# A nanobody against a phage tail assembly chaperone

A lysine, long and positively charged, sits between a phenylalanine and a glutamate on a helical stretch of our target, a tail assembly chaperone from a Pseudomonas phage. What should a nanobody offer such a surface?

Target sequence (possibly one domain of the protein): MVARPSLNISLISALTVSTAEASARKAEAIERAWRSKMLESTQWLVIRDNEEMDMGEGTTLSAEQFKELLAYRQGLRDWPSTADFPNAEYRPVEPGWLEPVLQEHK

Starting nanobody: QVQLVESGGGLVRPGGSLRLSCAASGSISSFFLMGWYRQAPGKQRELVARIFSDGNTNYADSVKGRFTISRDNAKNAVYLQMNSLKPEDTAVYYCNAFYLYPVPKDYWGQGTQVTVSS

Modelled complex:
Amino acid sequence: MVARPSLNISLISALTVSTAEASARKAEAIERAWRSKMLESTQWLVIRDNEEMDMGEGTTLSAEQFKELLAYRQGLRDWPSTADFPNAEYRPVEPGWLEPVLQEHK
Amino acid sequence: QVQLVESGGGLVRPGGSLRLSCAASGSISSFFLMGWYRQAPGKQRELVARIFSDGNTNYADSVKGRFTISRDNAKNAVYLQMNSLKPEDTAVYYCNAFYLYPVPKDYWGQGTQVTVSS
Repeated sequence: MVARPSLNISLISALTVSTAEASARKAEAIERAWRSKMLESTQWLVIRDNEEMDMGEGTTLSAEQFKELLAYRQGLRDWPSTADFPNAEYRPVEPGWLEPVLQEHK
Repeated sequence: QVQLVESGGGLVRPGGSLRLSCAASGSISSFFLMGWYRQAPGKQRELVARIFSDGNTNYADSVKGRFTISRDNAKNAVYLQMNSLKPEDTAVYYCNAFYLYPVPKDYWGQGTQVTVSS
């Protein structure tokens, strides 16, 4: 039977902290990448709404939906500065209508 | 809490002009979007003009070339210059400010009546 290695309590504490730090850095990178993707993938909606207003034929998004979009995009811009970053459970909440619209655009 | 108070409405003959003012109780530099809406009796409220924090503007087709929205951050005010007024412009005009912090929220004024009549 192989004897269990005797681990120093200070070494265990140091390993635990190093693992937690590595996990936090990975989570930060994932959340920054996700944020950037969402900002990029929603930009066309802002551009379209402005173009539709300039053309005078009405907009595809309602005024309320457009405001929800602006609020969501601002939440995305601010995400790395919030106290809950990088915990994905606390991402800015997207409007319920957004996902179907993005899928149809693909 | 932000309060918006409209003024400058009134009775005017067709072809006349009015300037609406919207005074805010707080700094307007933190709003991303401000605008003017109008509601005529029996109709839905409609967007007339909007102005973004960067100064970009949009207008409803029915008012393009006649109305101009502007903002003055130092005075915490938004304006609607209305020229070449028509009877169809008769409505209650509402100032709106879209605030993002701490929670996204619309702020609305009480409305000011504009009546265009011979």

Every structure and effect described here comes from prediction, not experiment. Residues are numbered sequentially along each chain, without an antibody numbering scheme. Replacements are always in the binder, and each variant is built on, and compared with, the best design so far.

## The CDR3 loop

The starting design has no reliably modelled position on the target, so its contacts are unknown. What happens when D106F exchanges an acid in CDR3 for an aromatic ring?

Result: predicted binding is reduced. The placement stays uncertain, leaving no contacts to explain why.

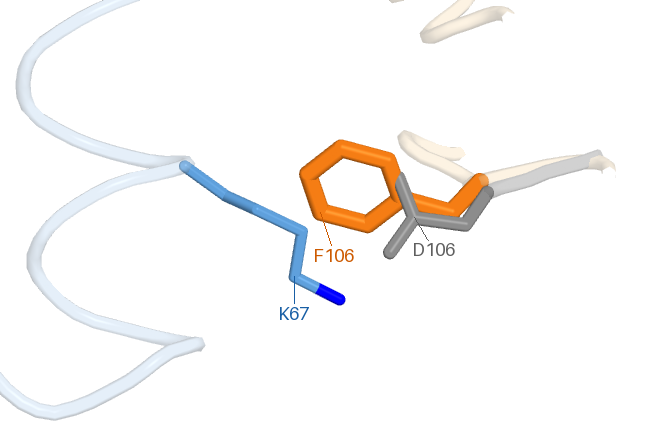
D106F near target K67, with the old binder laid onto the new pose; in close-ups the old side chain is gray, the new one orange and target residues blue. The close-ups each come from a single predicted structure, whose polar contacts are dashed; the discussion ignores those that don't recur across predictions.

What about adding two positive charges to the loop, with Y101R and P104R?

Result: computed binding goes down. Again no dependable pose emerges, and the two effects cannot be separated.

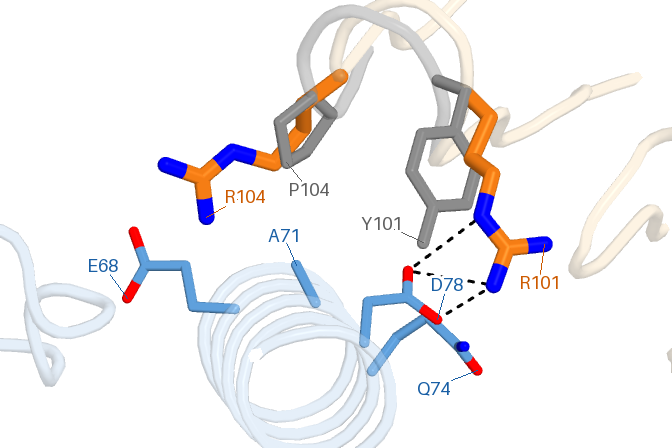
Y101R and P104R with target E68, A71, Q74 and D78.

How does a hydrophobic pair, Y101L and D106W, fare?

Result: predicted affinity falls. The binder remains unsettled, so the structure offers no reason.

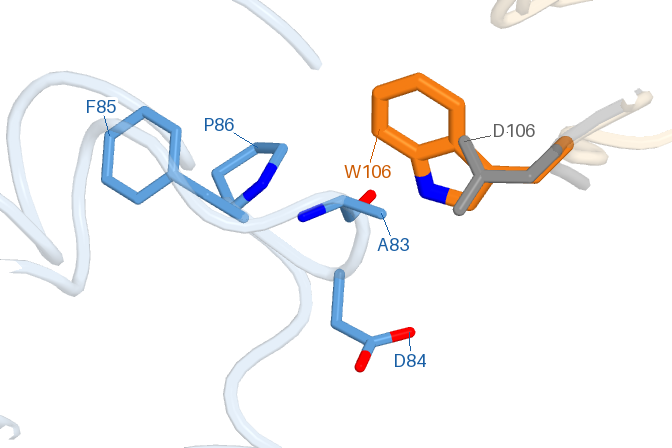
D106W with target A83, D84, F85 and P86, the old binder laid onto the new pose.

And if Y101S shrinks the tyrosine to a small polar side chain?

Result: predicted binding is improved, and a credible pose appears, with S101 just grazing target Q74. Since serine touches so little, the gain probably comes from removing an obstructing ring. We carry Y101S forward.

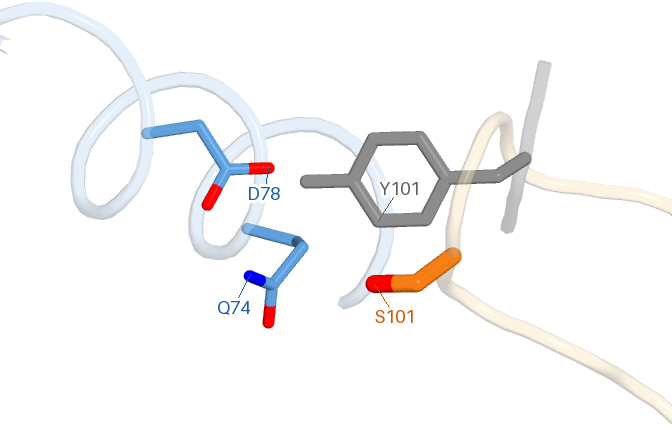
Y101S with target Q74 and D78.

## The three loops and the target's helices

In this pose, F32 in CDR1 rests against target L70, while R50 in CDR2 forms a salt bridge with target D49 and lies against target F66. What do F32L and R50K do together?

Result: the modelled interface deteriorates sharply, and the pose becomes unreliable. Lysine keeps the charge but lacks arginine's flat, multiply hydrogen-bonding tip. That may matter, though F32L could also contribute.

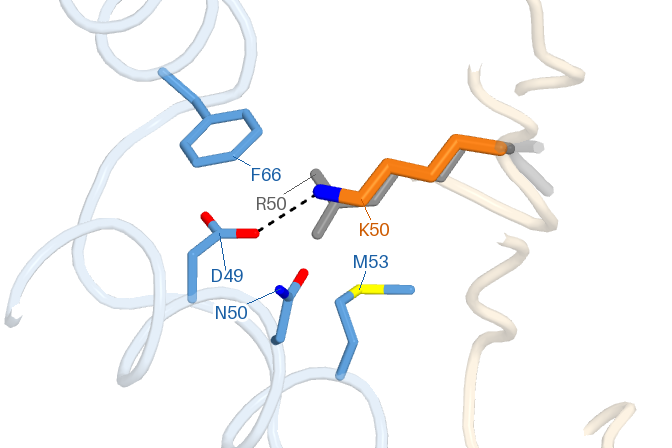
R50K with target D49, N50, M53 and F66.

Binder D106 forms a salt bridge with target K67, our opening lysine. What follows from D106Q, which is polar but neutral?

Result: predicted affinity falls steeply, and the binder has no settled position. This lone replacement suggests that the negative charge helps anchor the loop.

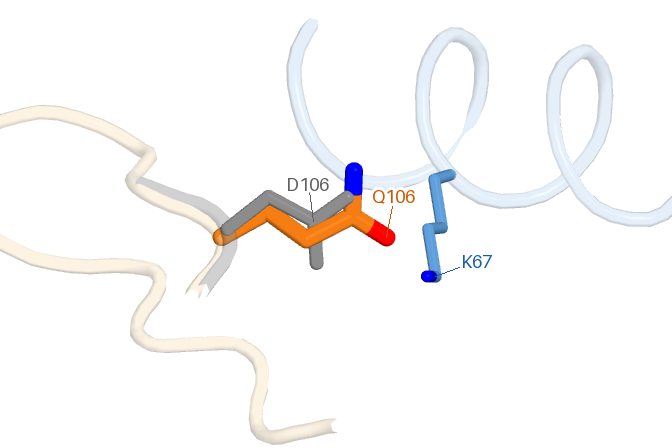
D106Q with target K67, the variant laid onto the earlier design's pose.

Suppose F32L is paired with S101I, altering the contact with target L70 and the light touch on target Q74?

Result: computed binding goes down, and the pose is uncertain. Renewed bulk at 101 is a plausible cause, but F32L is not ruled out.

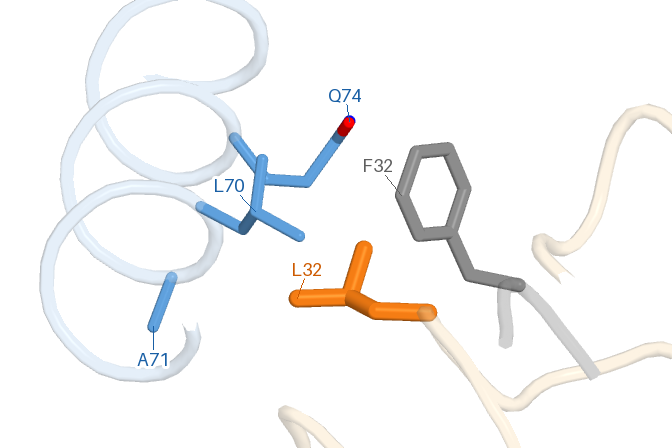
F32L with target L70, A71 and Q74.

Binder F31 makes no consistent contact with the target. Does F31I matter?

Result: predicted binding is essentially unchanged. I31 is equally uninvolved, and a hydrogen bond from framework Y37 to target K67 disappears at no evident cost. The replacement is not kept.

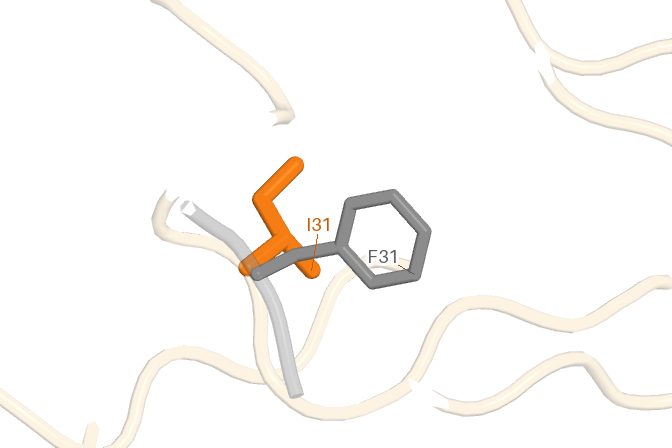
F31I, with no target residue close enough to draw.

Binder L100 nestles against target L70 and Q74. How does the longer, more flexible side chain of L100M do?

Result: predicted binding is reduced, although M100 keeps both contacts and adds target A71. Leucine's branched shape may fit better; touching more residues is no guarantee of a gain.

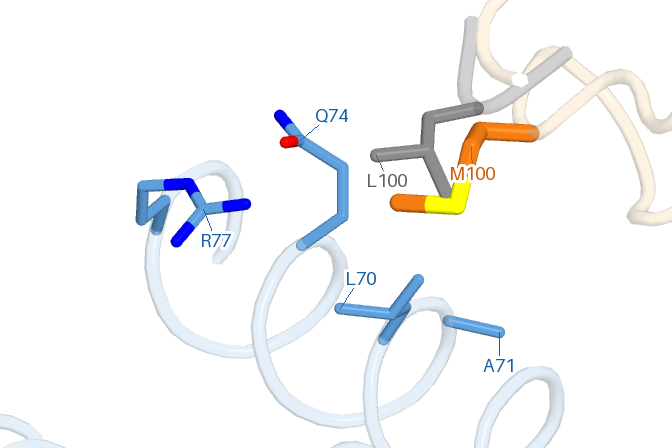
L100M with target L70, A71, Q74 and R77.

Binder Y59 only brushes target M53, as S101 does target Q74. What comes of Y59H with S101P?

Result: computed binding holds about level. H59 still brushes M53, and P101 makes no lasting contact. Position 101 seems able to take a compact residue without a hydroxyl. Neither replacement is kept.

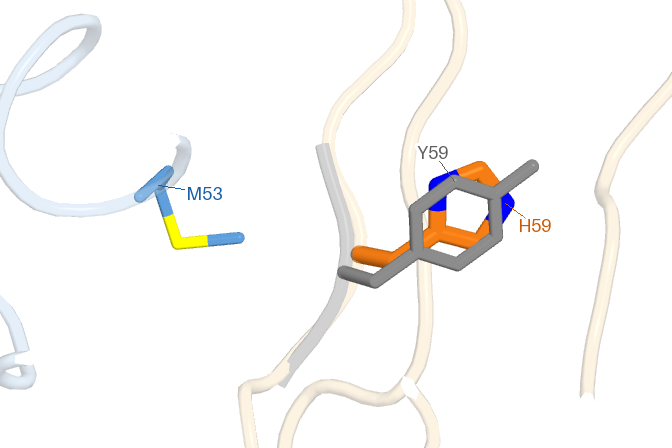
Y59H with target M53.

Now F32D puts an acid where the ring meets target L70. What would you expect?

Result: predicted affinity rises. D32 has no persistent target contact, but binder L100 now reaches target A71. Removing the ring may let CDR3 settle more closely, although the contacts do not explain why aspartate in particular suits. F32D is carried forward.

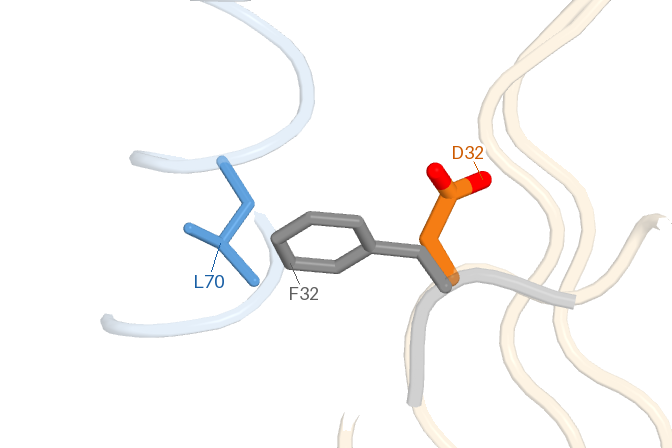
F32D with target L70.

## CDR2 and CDR3 around target M53 and K67

Binder N58 lies against target M53 and hydrogen-bonds to target D54, while D106 pairs with target K67. What happens with N58S and D106Y?

Result: predicted binding is greatly reduced, with no trustworthy pose. Losing the salt bridge is the likely cause, given D106Q, though N58S may share in it.

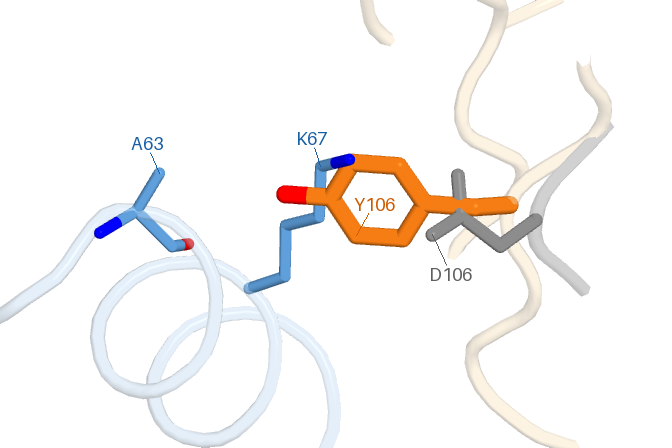
D106Y with target A63 and K67, the variant laid onto the earlier design's pose.

What if N58G removes that asparagine side chain altogether, while V103G trims a valine with no regular target contact?

Result: the modelled interface improves. G58 only skims target M53, G103 stays clear, and binder N56 loses its hydrogen bond to target N50. Binder R50, however, now hydrogen-bonds to N50 and presses against M53. Room at 58 may let the arginine seat better, but added flexibility at 103 could also help. Both are carried forward.

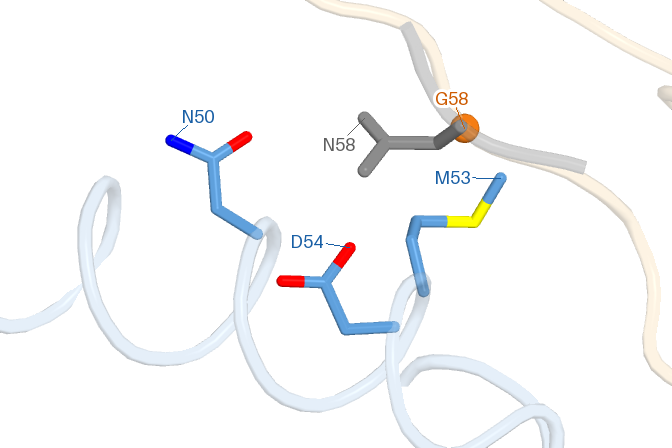
N58G with target N50, M53 and D54.

Binder F31 and Y99 make no stable target contacts, and P104 sits against target A71. How do F31I, Y99R and P104V act together?

Result: computed binding goes up. I31 and R99 remain out of contact, V104 still meets A71, and binder Y37 loses its hydrogen bond to target K67. These contacts do not explain the gain. F31I alone was neutral earlier, but no single replacement can be credited. All three are kept.

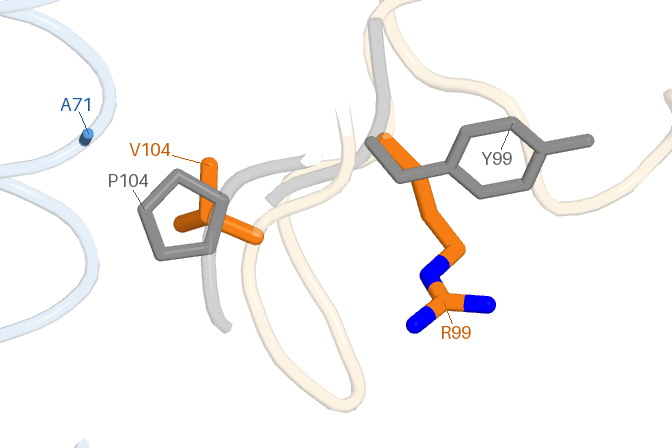
P104V and Y99R with target A71.

Binder F98 lies along target K67, whose hydrocarbon stem can suit an aromatic ring. What does the larger ring of F98W do?

Result: predicted affinity drops sharply. W98 touches both K67 and target L70, and binder S101 now leans on target Q74. Despite these additions, tryptophan is probably too large to fit comfortably.

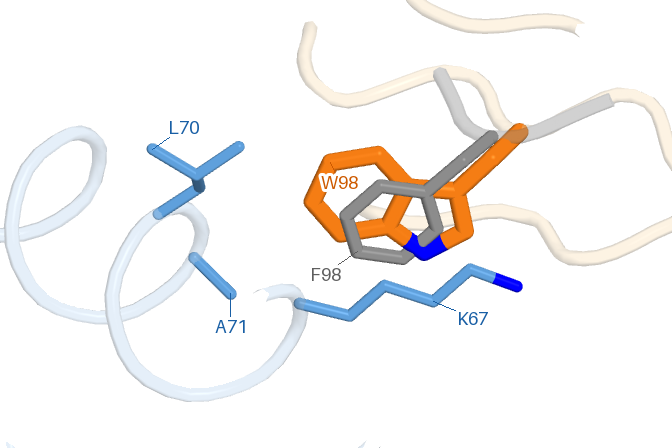
F98W with target K67, L70 and A71.

Binder G58 makes only glancing contact with target M53. How does a hydrophobic side chain fare here, in G58I?

Result: computed binding goes down a long way. I58 meets target N50 and M53, while binder R50 loses its packing on M53. Framework L47 shifts from target A63 to M53, and binder D106 presses on target K67. Isoleucine appears to take space the arginine needs.

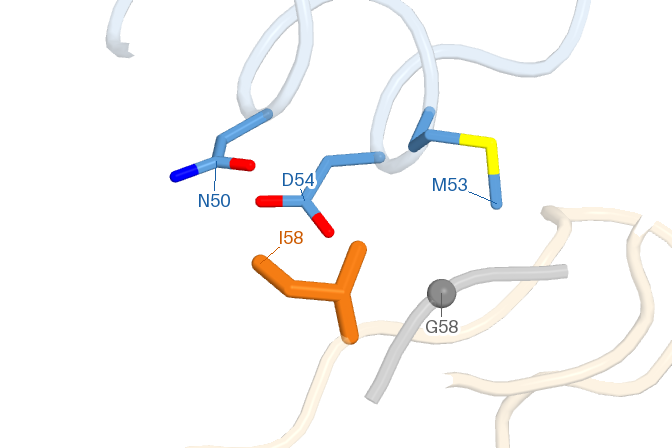
G58I with target N50, M53 and D54.

## The center of the interface and its rim

Binder R50 engages target D49, N50, M53 and F66; F98 lies on target K67; and L100 covers target L70, A71 and Q74. What do R50L, F98L and L100R bring?

Result: the modelled interface deteriorates severely, and no pose is dependable. A salt bridge is removed, a ring is lost and a charge is aimed at a largely nonpolar patch. Any of these could be responsible.

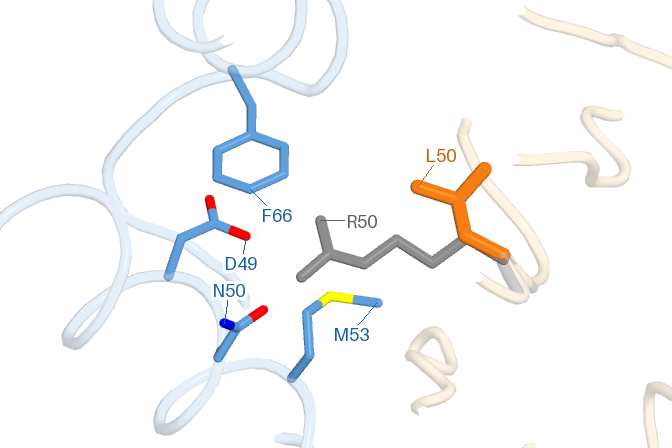
R50L with target D49, N50, M53 and F66, the variant laid onto the earlier design's pose.

Binder Y59 still only brushes target M53. What is the effect of removing its hydroxyl with Y59F?

Result: predicted binding is about the same. F59 makes the same faint contact, so the hydroxyl seems dispensable. The best design so far keeps its tyrosine.

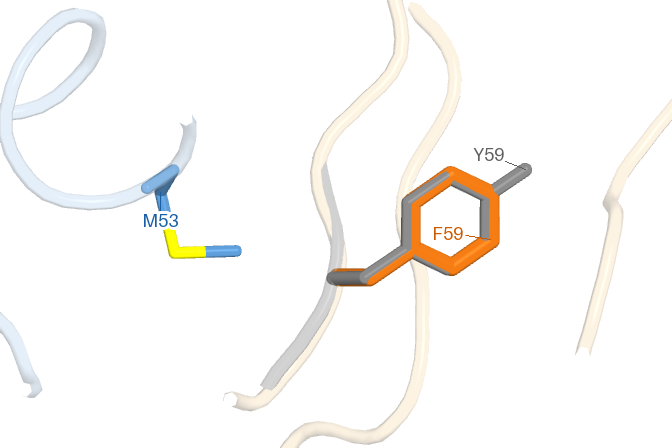
Y59F with target M53.

Binder L33 grazes target L70, F52 rests on target F66, and R50 holds its network around target D49. What follows from L33W, R50I and F52I?

Result: predicted affinity falls heavily, and the binder adopts a different pose. W33 meets target R25 and K26, I52 meets target V17, and I50 lightly touches target V17, T19 and A22. Losing the arginine and the neighboring ring plausibly releases the original site, though the three effects are entangled.

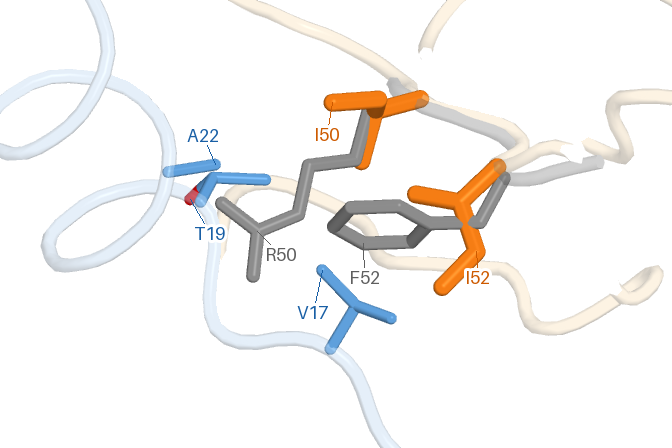
R50I and F52I with target V17, T19 and A22, the old binder laid onto the new pose.

## The whole interface

The best design overall carries F31I, F32D, N58G, Y99R, Y101S, V103G and P104V. Its predicted binding is greatly improved over the start, and its interface is modelled with confidence.

Final nanobody: QVQLVESGGGLVRPGGSLRLSCAASGSISSIDLMGWYRQAPGKQRELVARIFSDGNTGYADSVKGRFTISRDNAKNAVYLQMNSLKPEDTAVYYCNAFRLSPGVKDYWGQGTQVTVSS

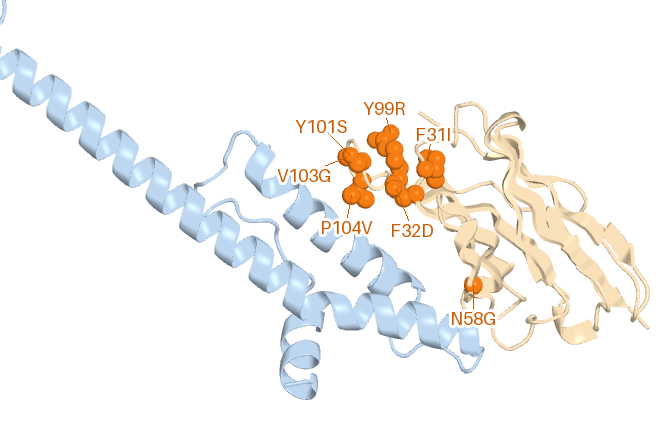
The final complex, with the target pale blue, the binder pale orange and side chains that differ from the start shown as orange spheres.

So what does this target want? The predictions favor two charged anchors. One is binder D106, paired with target K67, despite the like charge of target E64 nearby. The other is binder R50, which bridges to target D49, hydrogen-bonds to N50 and lies against M53 and F66, although it was only ever replaced alongside other residues.

Around these, they favor nonpolar side chains of fitting size: binder F52 on target F66, F98 on K67, L100 across L70, A71 and Q74, and V104 on A71. Further contacts go untested: binder N96 hydrogen-bonds to target K67, and in the framework Y37 and L47 meet target A63, D61 meets target G56, and K64 hydrogen-bonds to the backbone of target D54.

The predictions also favor leaving room, with a compact residue at binder position 101, glycine at 58 and aspartate in place of the ring at 32. Positions 31 and 59 tolerate the replacements tried. What to avoid, by these predictions, is giving up either anchor, or adding contacts through ill-fitting side chains such as isoleucine at 58, tryptophan at 98 or methionine at 100.